Q: The target is a DUF721 domain-containing protein from Bacteroidales.

Target sequence: MKRFNTEGISDILGKFLREEGLEIPLLEHRALRAWPEVMGQAIARYTSDLRIRNGILYVKVSSAPLRQNLQMAHKSIADKINNHVGSHVLTDVRMV

Starting nanobody, numbered sequentially: EVQLVESGGGLVQAGGSLRLSCVASGIGASLDFIAWYRQPPGNERDWVATIFPNGTLYADSVKGRFTVSRDNAKNTLYLQMNSLEPEDTATYYCWDVLRSIWGQGTLVTVSS

This is the structural model for those sequences.
């Protein structure tokens, strides 16, 4: 039986992940998973090849009108994803 | 065939308010993914706001002053424009993003 509470384990794990350089990849993974939840399934059906590079989320958009519209809103989308994750993971979103 | 019709444009003094309507009609019409654009005289169309099932996005220039809402019973999207400035003068269009259908536009003139 473990002798310390879950909060103590979370603090130790969080510090370990930062020291091992794993916190950023974990946050980026959560940001990628947030896309369909934030944008909804209608938009998600037209998007693919989601990847993060240097804090920028790149999204391939199969519909040109949709791509143009989402690119106009890139700052708002980044803010919504960051709020969903609870951390400032993204500095920008770019539609390709 | 889906059609979008804007209305509610007119002349308003700076600092005033105006509410635009966009009515969607026809088989398959929906308000799930509609954008507001505006075209100032002699300029390109600028994006204003987009509504989609999970929320609304706003251009920085209108954030806090403009609000999008919908009435599904009337199949109508609204753009509430507050604290209007002369720079908001434009023809306002609604656009069905996925079907690429534009409305005819409604003129808003903001006088100083």
């Amino acid at each position: 039986m473990k002798r310390f509470n879950t909060e103590g384990i979370s603090d130790i794990l969080g510090k370990f992940l930062r020291e091992e350089g794993l916190e950023i990849p974990l946050l980026e993974h959560r940001a990628l998973r947030a896309w369909p939840e934030v944008m909804g399934q209608a938009i998600a059906r037209y998007t693919s090849d989601l990847r993060i590079r240097n804090g920028i989320l790149y999204v391939k958009v199969s519909s040109a009108p949709l791509r143009q519209n989402l690119q106009m809103a890139h700052k708002s989308i980044a803010d919504k994803i960051n709020n969903h994750v609870g951390s400032h993971v993204l500095t920008d979103v770019r539609m390709v | 065939e889906v059609q979008l019709v804007e209305s509610g444009g007119g002349l308003v003094q700076a600092g005033g308010s105006l509410r635009l309507s966009c009515v969607a009609s026809g088989i398959g019409a929906s308000l799930d993914f509609i954008a507001w654009y505006r075209q100032p005289p002699g300029n390109e169309r600028d994006w204003v706001a987009t509504i989609f099932p999970n929320g609304t996005l706003y251009a920085d220039s209108v954030k806090g002053r403009f609000t999008v809402s919908r009435d599904n019973a009337k199949n109508t999207l609204y753009l509430q424009m507050n604290s209007l400035e002369p720079e908001d003068t434009a023809t306002y269009y609604c656009w069905d993003v996925l079907r690429s259908i534009w409305g005819q536009g409604t003129l808003v003139t903001v006088s100083s």

A: Every structure and outcome here is a prediction, and none rests on measured binding.

Q: What does swapping the nanobody's Val97 to Tyr, in CDR3, do?

A: It is predicted to diminish binding. Neither version settles into a reliable position on the target, so contacts cannot say why. Valine stays.

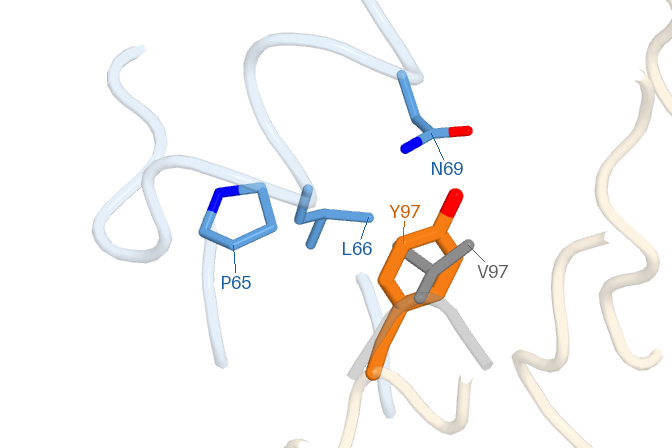
Val97 to Tyr near target Pro65, Leu66 and Asn69, with the old side chain gray, the new one orange and target residues blue. Each close-up shows one of several predicted models, with close polar atoms joined by dashes; the text follows the consensus of the predictions, so the two can differ.

Q: And Asn54 to Arg, in CDR2?

A: Predicted affinity is about unchanged. The binding mode remains uncertain with the added positive charge, and asparagine stays.

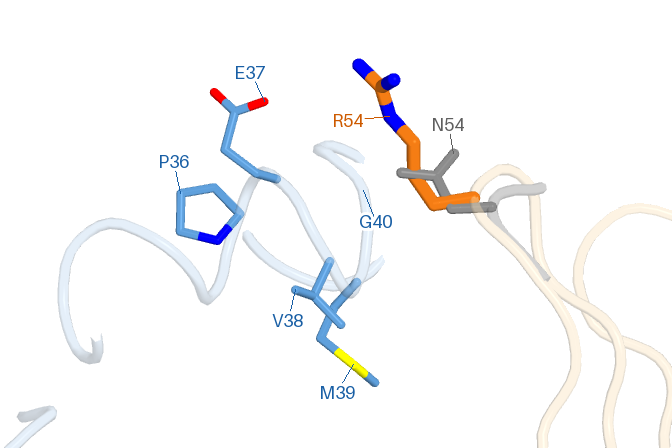
Asn54 to Arg beside target residues Pro36 to Gly40.

Q: What about Gly28 to Thr in CDR1, Gly55 to Phe in CDR2 and Ser100 to Gln in CDR3?

A: This design is predicted to bind better and becomes the best design so far. A defined interface appears: Phe55 lies against the target's helical Ala73, Ser76 and Lys80, Gln100 meets target Pro65, and Thr28 makes no lasting contact. A ring offers packing surface that glycine lacks, but the gain belongs to the three swaps together.

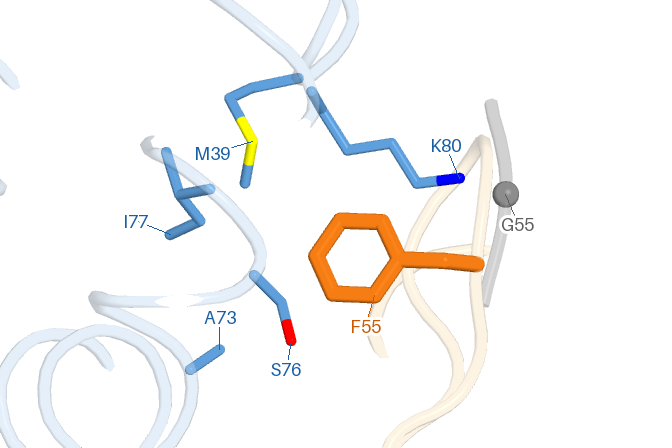
Gly55 to Phe with target Met39, Ala73, Ser76, Ile77 and Lys80.

Q: With those in place, how does Phe33 to Glu in CDR1 fare?

A: Predicted affinity falls sharply. The phenylalanine rests on the target's Met39, Ile43 and Leu66, whereas the glutamate design has no dependable placement. This oily patch probably tolerates a buried charge poorly.

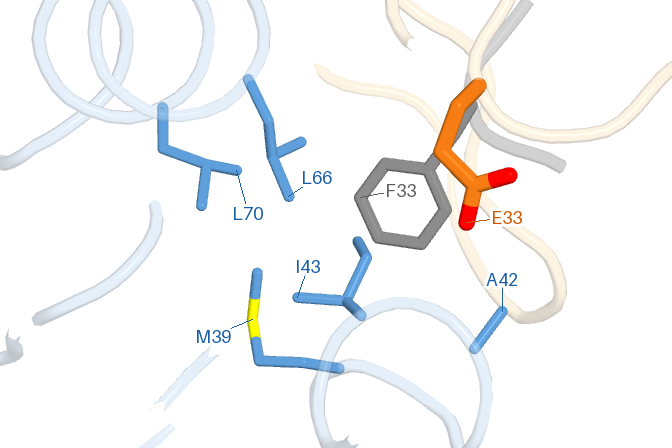
Phe33 to Glu with target Met39, Ala42, Ile43, Leu66 and Leu70.

Q: Phe52 to Trp, in CDR2?

A: The modelled interface deteriorates. Tryptophan keeps phenylalanine's contacts with target Met39, Leu70 and Ala73 and adds Ile43 and Asn69. Touching more need not mean fitting better, and the larger ring may crowd the site.

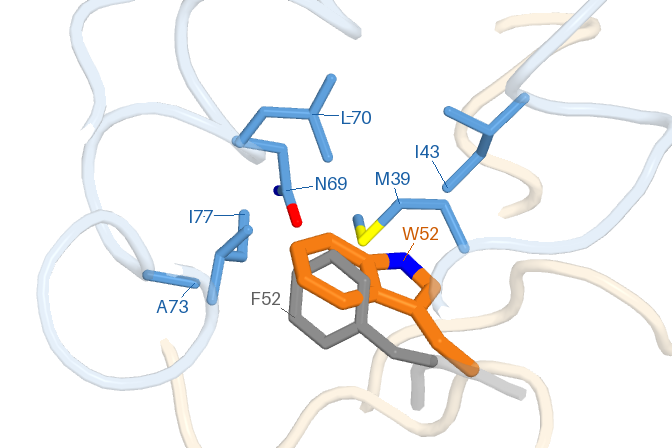
Phe52 to Trp among target Met39, Ile43, Asn69, Leu70 and Ala73.

Q: What follows from Pro53 to Leu, also in CDR2?

A: The swap is predicted to destabilize the complex severely. Proline sits against target Met39, and with leucine the docking becomes uncertain. Both are nonpolar, so proline's compact shape or its restraint on the loop may be what matters.

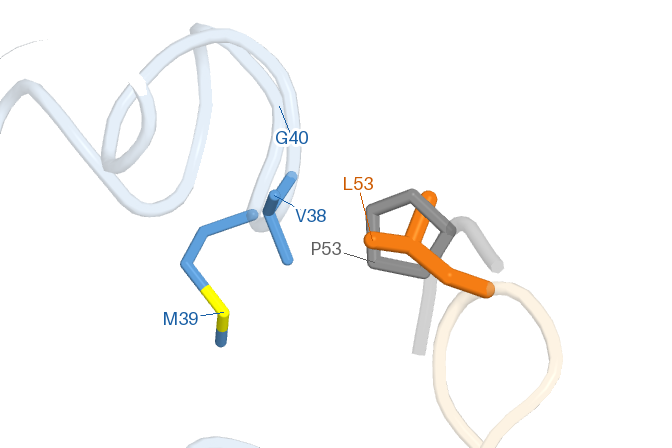
Pro53 to Leu near target Val38, Met39 and Gly40.

Q: And Val97 to Ser?

A: The design is predicted to bind far worse. Valine nestles against target Leu66 and Asn69, while serine leaves no clear binding mode. Given the earlier tyrosine result, the position seems to suit a modest nonpolar side chain.

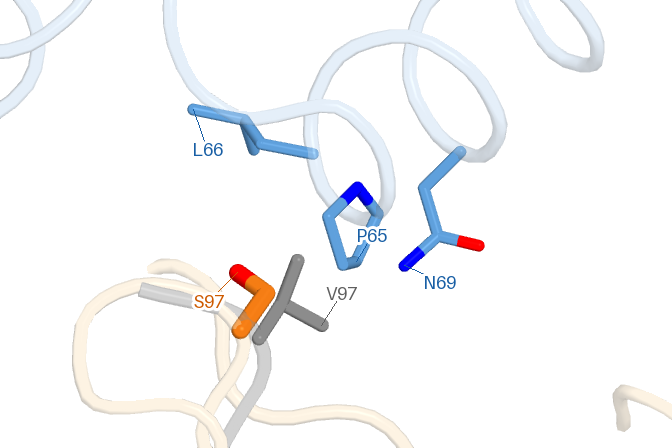
Val97 to Ser with target Pro65, Leu66 and Asn69.

Q: How about Gln100 to Ile?

A: Predicted affinity falls. Both residues lean on target Pro65, so the contacts do not explain the drop. Glutamine stays.

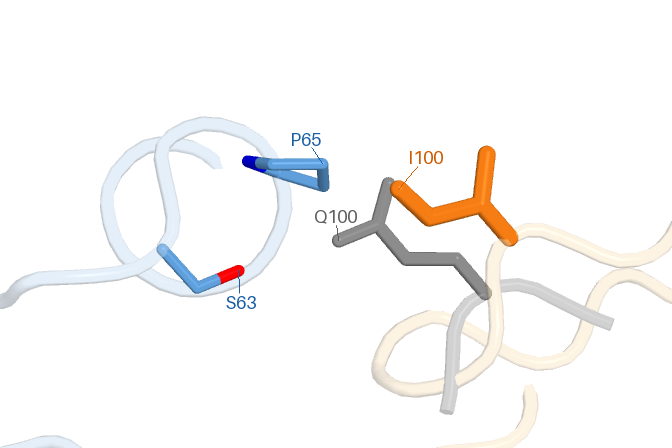
Gln100 to Ile beside target Ser63 and Pro65.

Q: What if Pro53 to Leu comes with Asn54 to Ser and, in CDR3, Leu98 to Arg?

A: Together they are predicted to diminish binding greatly. Originally Pro53 touches target Met39, Asn54 hydrogen-bonds to the backbone of target Val38, and Leu98 lies on target Tyr46 and Leu66. The variant cannot be placed reliably. Leu53 alone has a similar effect, so this says little about the other swaps.

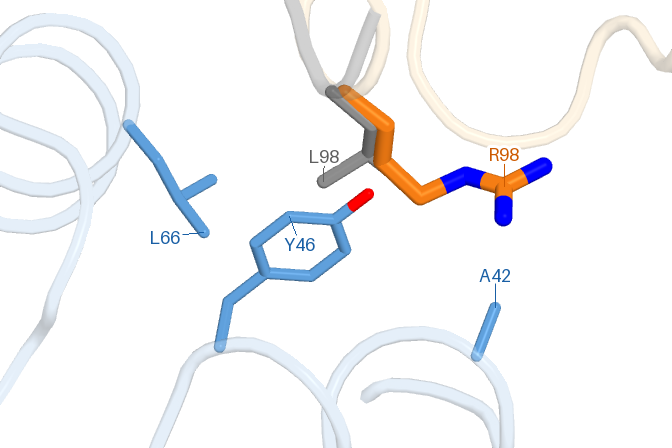
Leu98 to Arg near target Ala42, Tyr46 and Leu66, with the variant laid onto the earlier design's pose.

Q: What does Thr50 to Ala do in CDR2?

A: Predicted binding holds about steady. Threonine hydrogen-bonds to target Asn69, which alanine only grazes. Possibly in compensation, the nanobody's framework Trp47 takes up a hydrogen bond to Asn69 and contacts target Ala73. Target Leu66 gains the nanobody's Phe52 as a partner but loses Leu98. Threonine stays.

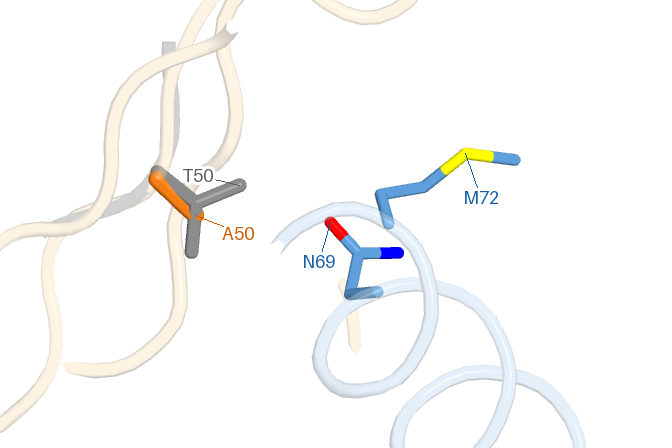
Thr50 to Ala with target Asn69 and Met72.

Q: And Asn54 to Asp?

A: The modelled interface improves, making this the best design so far. Asparagine's hydrogen bond to the target's Val38 backbone disappears, and aspartate merely brushes target Gly40. Elsewhere, the nanobody's Trp47 meets target Ala73, Thr50 settles against target Asn69, and framework Lys63 hydrogen-bonds to target Ser76. The benefit may come from this resettling rather than from aspartate's own contact.

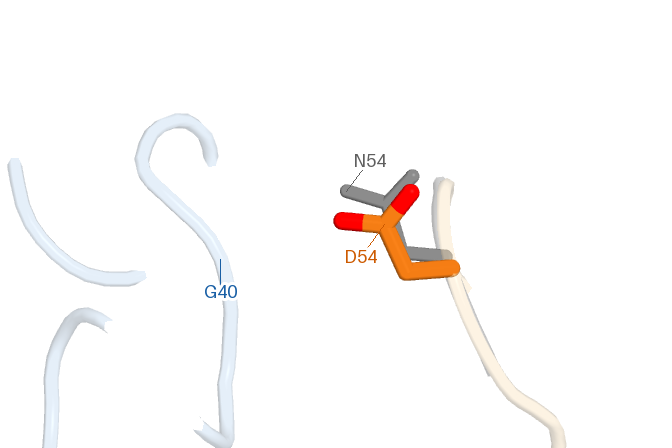
Asn54 to Asp near target Gly40, with the old binder laid onto the new pose.

Q: On that design, what about Phe33 to Trp, Pro53 to Val and Val97 to Ile?

A: Predicted affinity drops steeply. Trp33 gives up target Ala42 but reaches Leu70 and Met39, hydrogen-bonding to the latter's backbone. Val53 meets target Met39, whereas proline skims Ala42, and Ile97 loses valine's contact with target Pro65. The nanobody shifts, gaining some contacts but losing the packing of its Trp47 on Ala73, Thr50 on Asn69 and Phe52 on Ile43. Added bulk may displace it, though no single swap can be blamed.

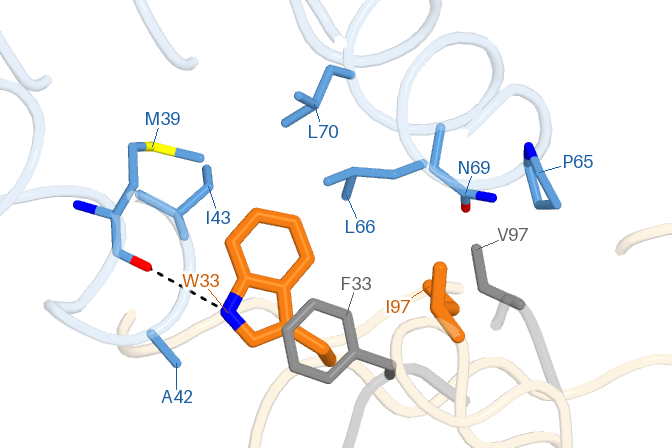
Phe33 to Trp and Val97 to Ile with target Met39, Ile43, Pro65, Leu66, Asn69 and Leu70.

Q: And Ala35 to Asn in CDR1, with Val97 to Met and Leu98 to Tyr?

A: The trio is predicted to destabilize the complex badly. Beforehand, Ala35 grazes target Asn69, Val97 fits against target Pro65, Leu66 and Asn69, and Leu98 touches target Tyr46. Afterwards no trustworthy arrangement emerges. All three side chains grow, so crowding is plausible.

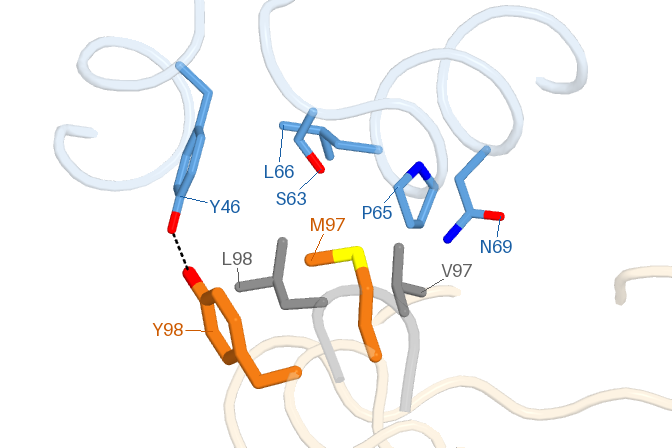
Val97 to Met and Leu98 to Tyr with target Tyr46, Pro65, Leu66 and Asn69.

Q: How does Ser30 to Arg in CDR1 turn out?

A: It is predicted to boost binding, and this is now the best design so far. Neither residue consistently touches the target, although the nanobody's Phe52 gains contact with target Leu66 and Pro53 sits more firmly on target Ala42. The effect appears indirect, and its cause is unclear.

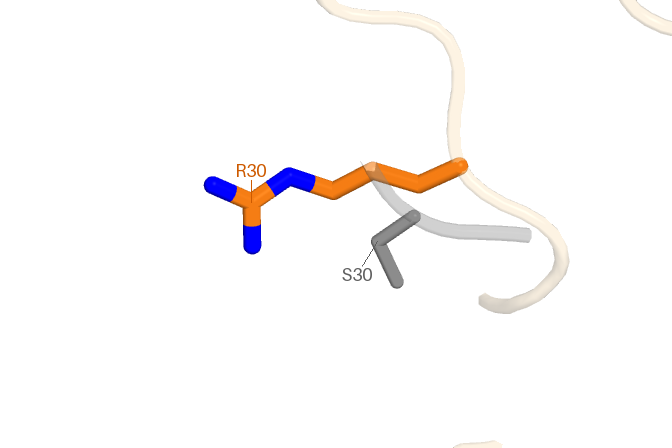
Ser30 to Arg, with no target residue close enough to be drawn.

Q: What about Leu57 to Phe, in CDR2?

A: This design is predicted to bind worse. Leucine covers target Ala73 and Ile77, and phenylalanine spreads further to Met39, Ser76 and Lys80. As at position 52, the larger side chain may simply fit less comfortably.

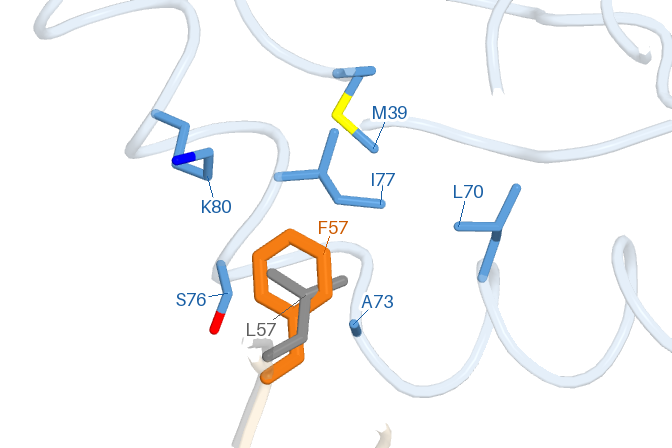
Leu57 to Phe with target Met39, Ala73, Ser76, Ile77 and Lys80.

Q: And Phe33 to Val?

A: The modelled interface deteriorates drastically. Phenylalanine spans target Ala42, Ile43 and Leu66, but valine reaches only Ile43. The nanobody also loses the packing of its Trp47 on Ala73, Thr50 on Asn69 and Phe52 on Leu66. Being nonpolar is apparently not enough here, and the ring's reach seems to matter too.

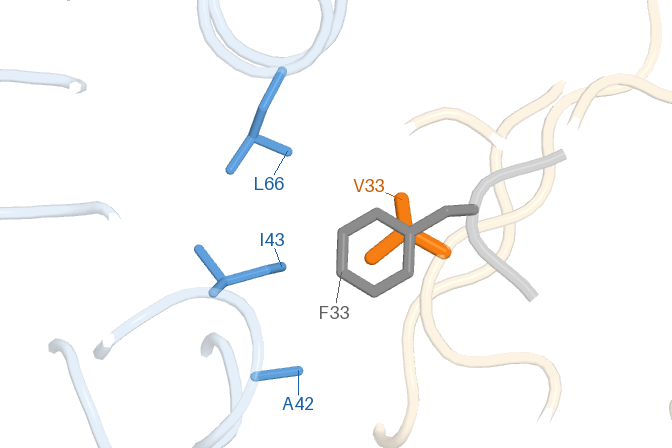
Phe33 to Val with target Ala42, Ile43 and Leu66.

Q: What if Phe33 to Val and Leu57 to Phe are combined with Ile34 to Val, in CDR1?

A: Predicted affinity falls a long way. The nanobody shifts, with Val33 retaining only target Leu66, Phe57 retaining only target Ala73, and Lys63 losing its hydrogen bond to target Ser76. Position 34 has no stable contact either way. The swaps at 33 and 57 are each unfavorable alone, so Val34's own effect is unknown.

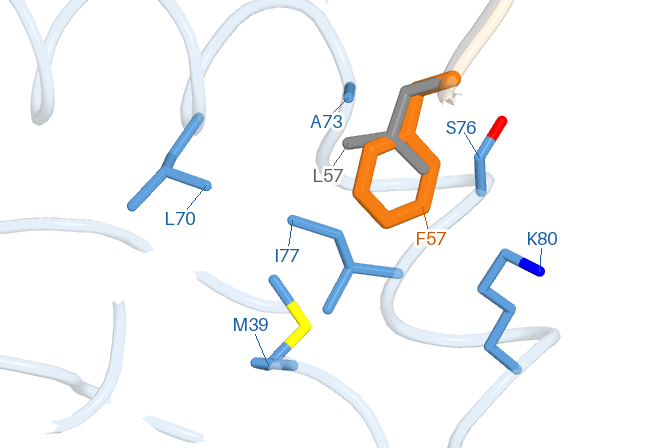
Leu57 to Phe near target Met39, Leu70, Ala73, Ile77 and Lys80.

Q: Which design is best overall?

A: The one carrying Thr28, Arg30, Asp54, Phe55 and Gln100. It is predicted to bind far better than the start, with moderate confidence in its interface.

Final sequence: EVQLVESGGGLVQAGGSLRLSCVASGITARLDFIAWYRQPPGNERDWVATIFPDFTLYADSVKGRFTVSRDNAKNTLYLQMNSLEPEDTATYYCWDVLRQIWGQGTLVTVSS

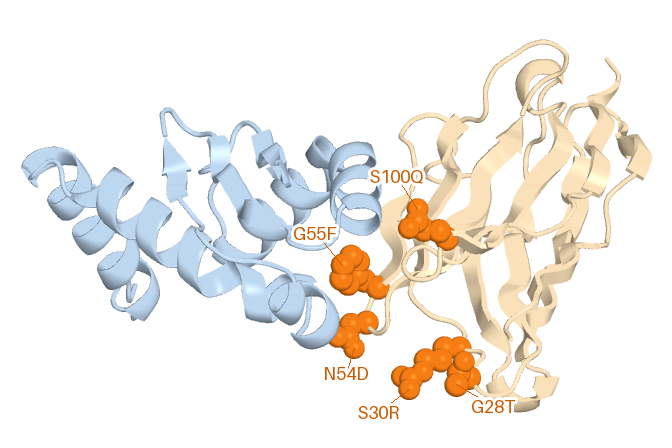
The whole final complex, with the target pale blue, the binder pale orange and side chains that differ from the start as orange spheres.

Q: What does this target want from a binder?

A: The predictions favor well-fitted nonpolar side chains against its helices. The binder's Phe33 covers target Ala42, Ile43 and Leu66, Phe52 covers Ile43, Leu66 and Leu70, and Phe55 meets Met39, Ile43 and Lys80. Around those rings, the favored residues are compact Pro53 on target Ala42, Leu57 on Ala73 and Ile77, and Val97 on Pro65, Leu66 and Asn69. The binder's Leu98 on Tyr46 and Trp47 on Met72 and Ala73 extend the packing.

Polar residues have a place too: Gln100 is preferred to isoleucine beside target Pro65, Lys63 hydrogen-bonds to target Ser76, and Asp54 and Arg30 seem to help indirectly. Thr50's hydrogen bond to target Asn69 appears replaceable.

The predictions argue against a negative charge or a small side chain at binder position 33, leucine at 53, serine or tyrosine at 97, and extra bulk at 52 or 57, even when it touches more of the target.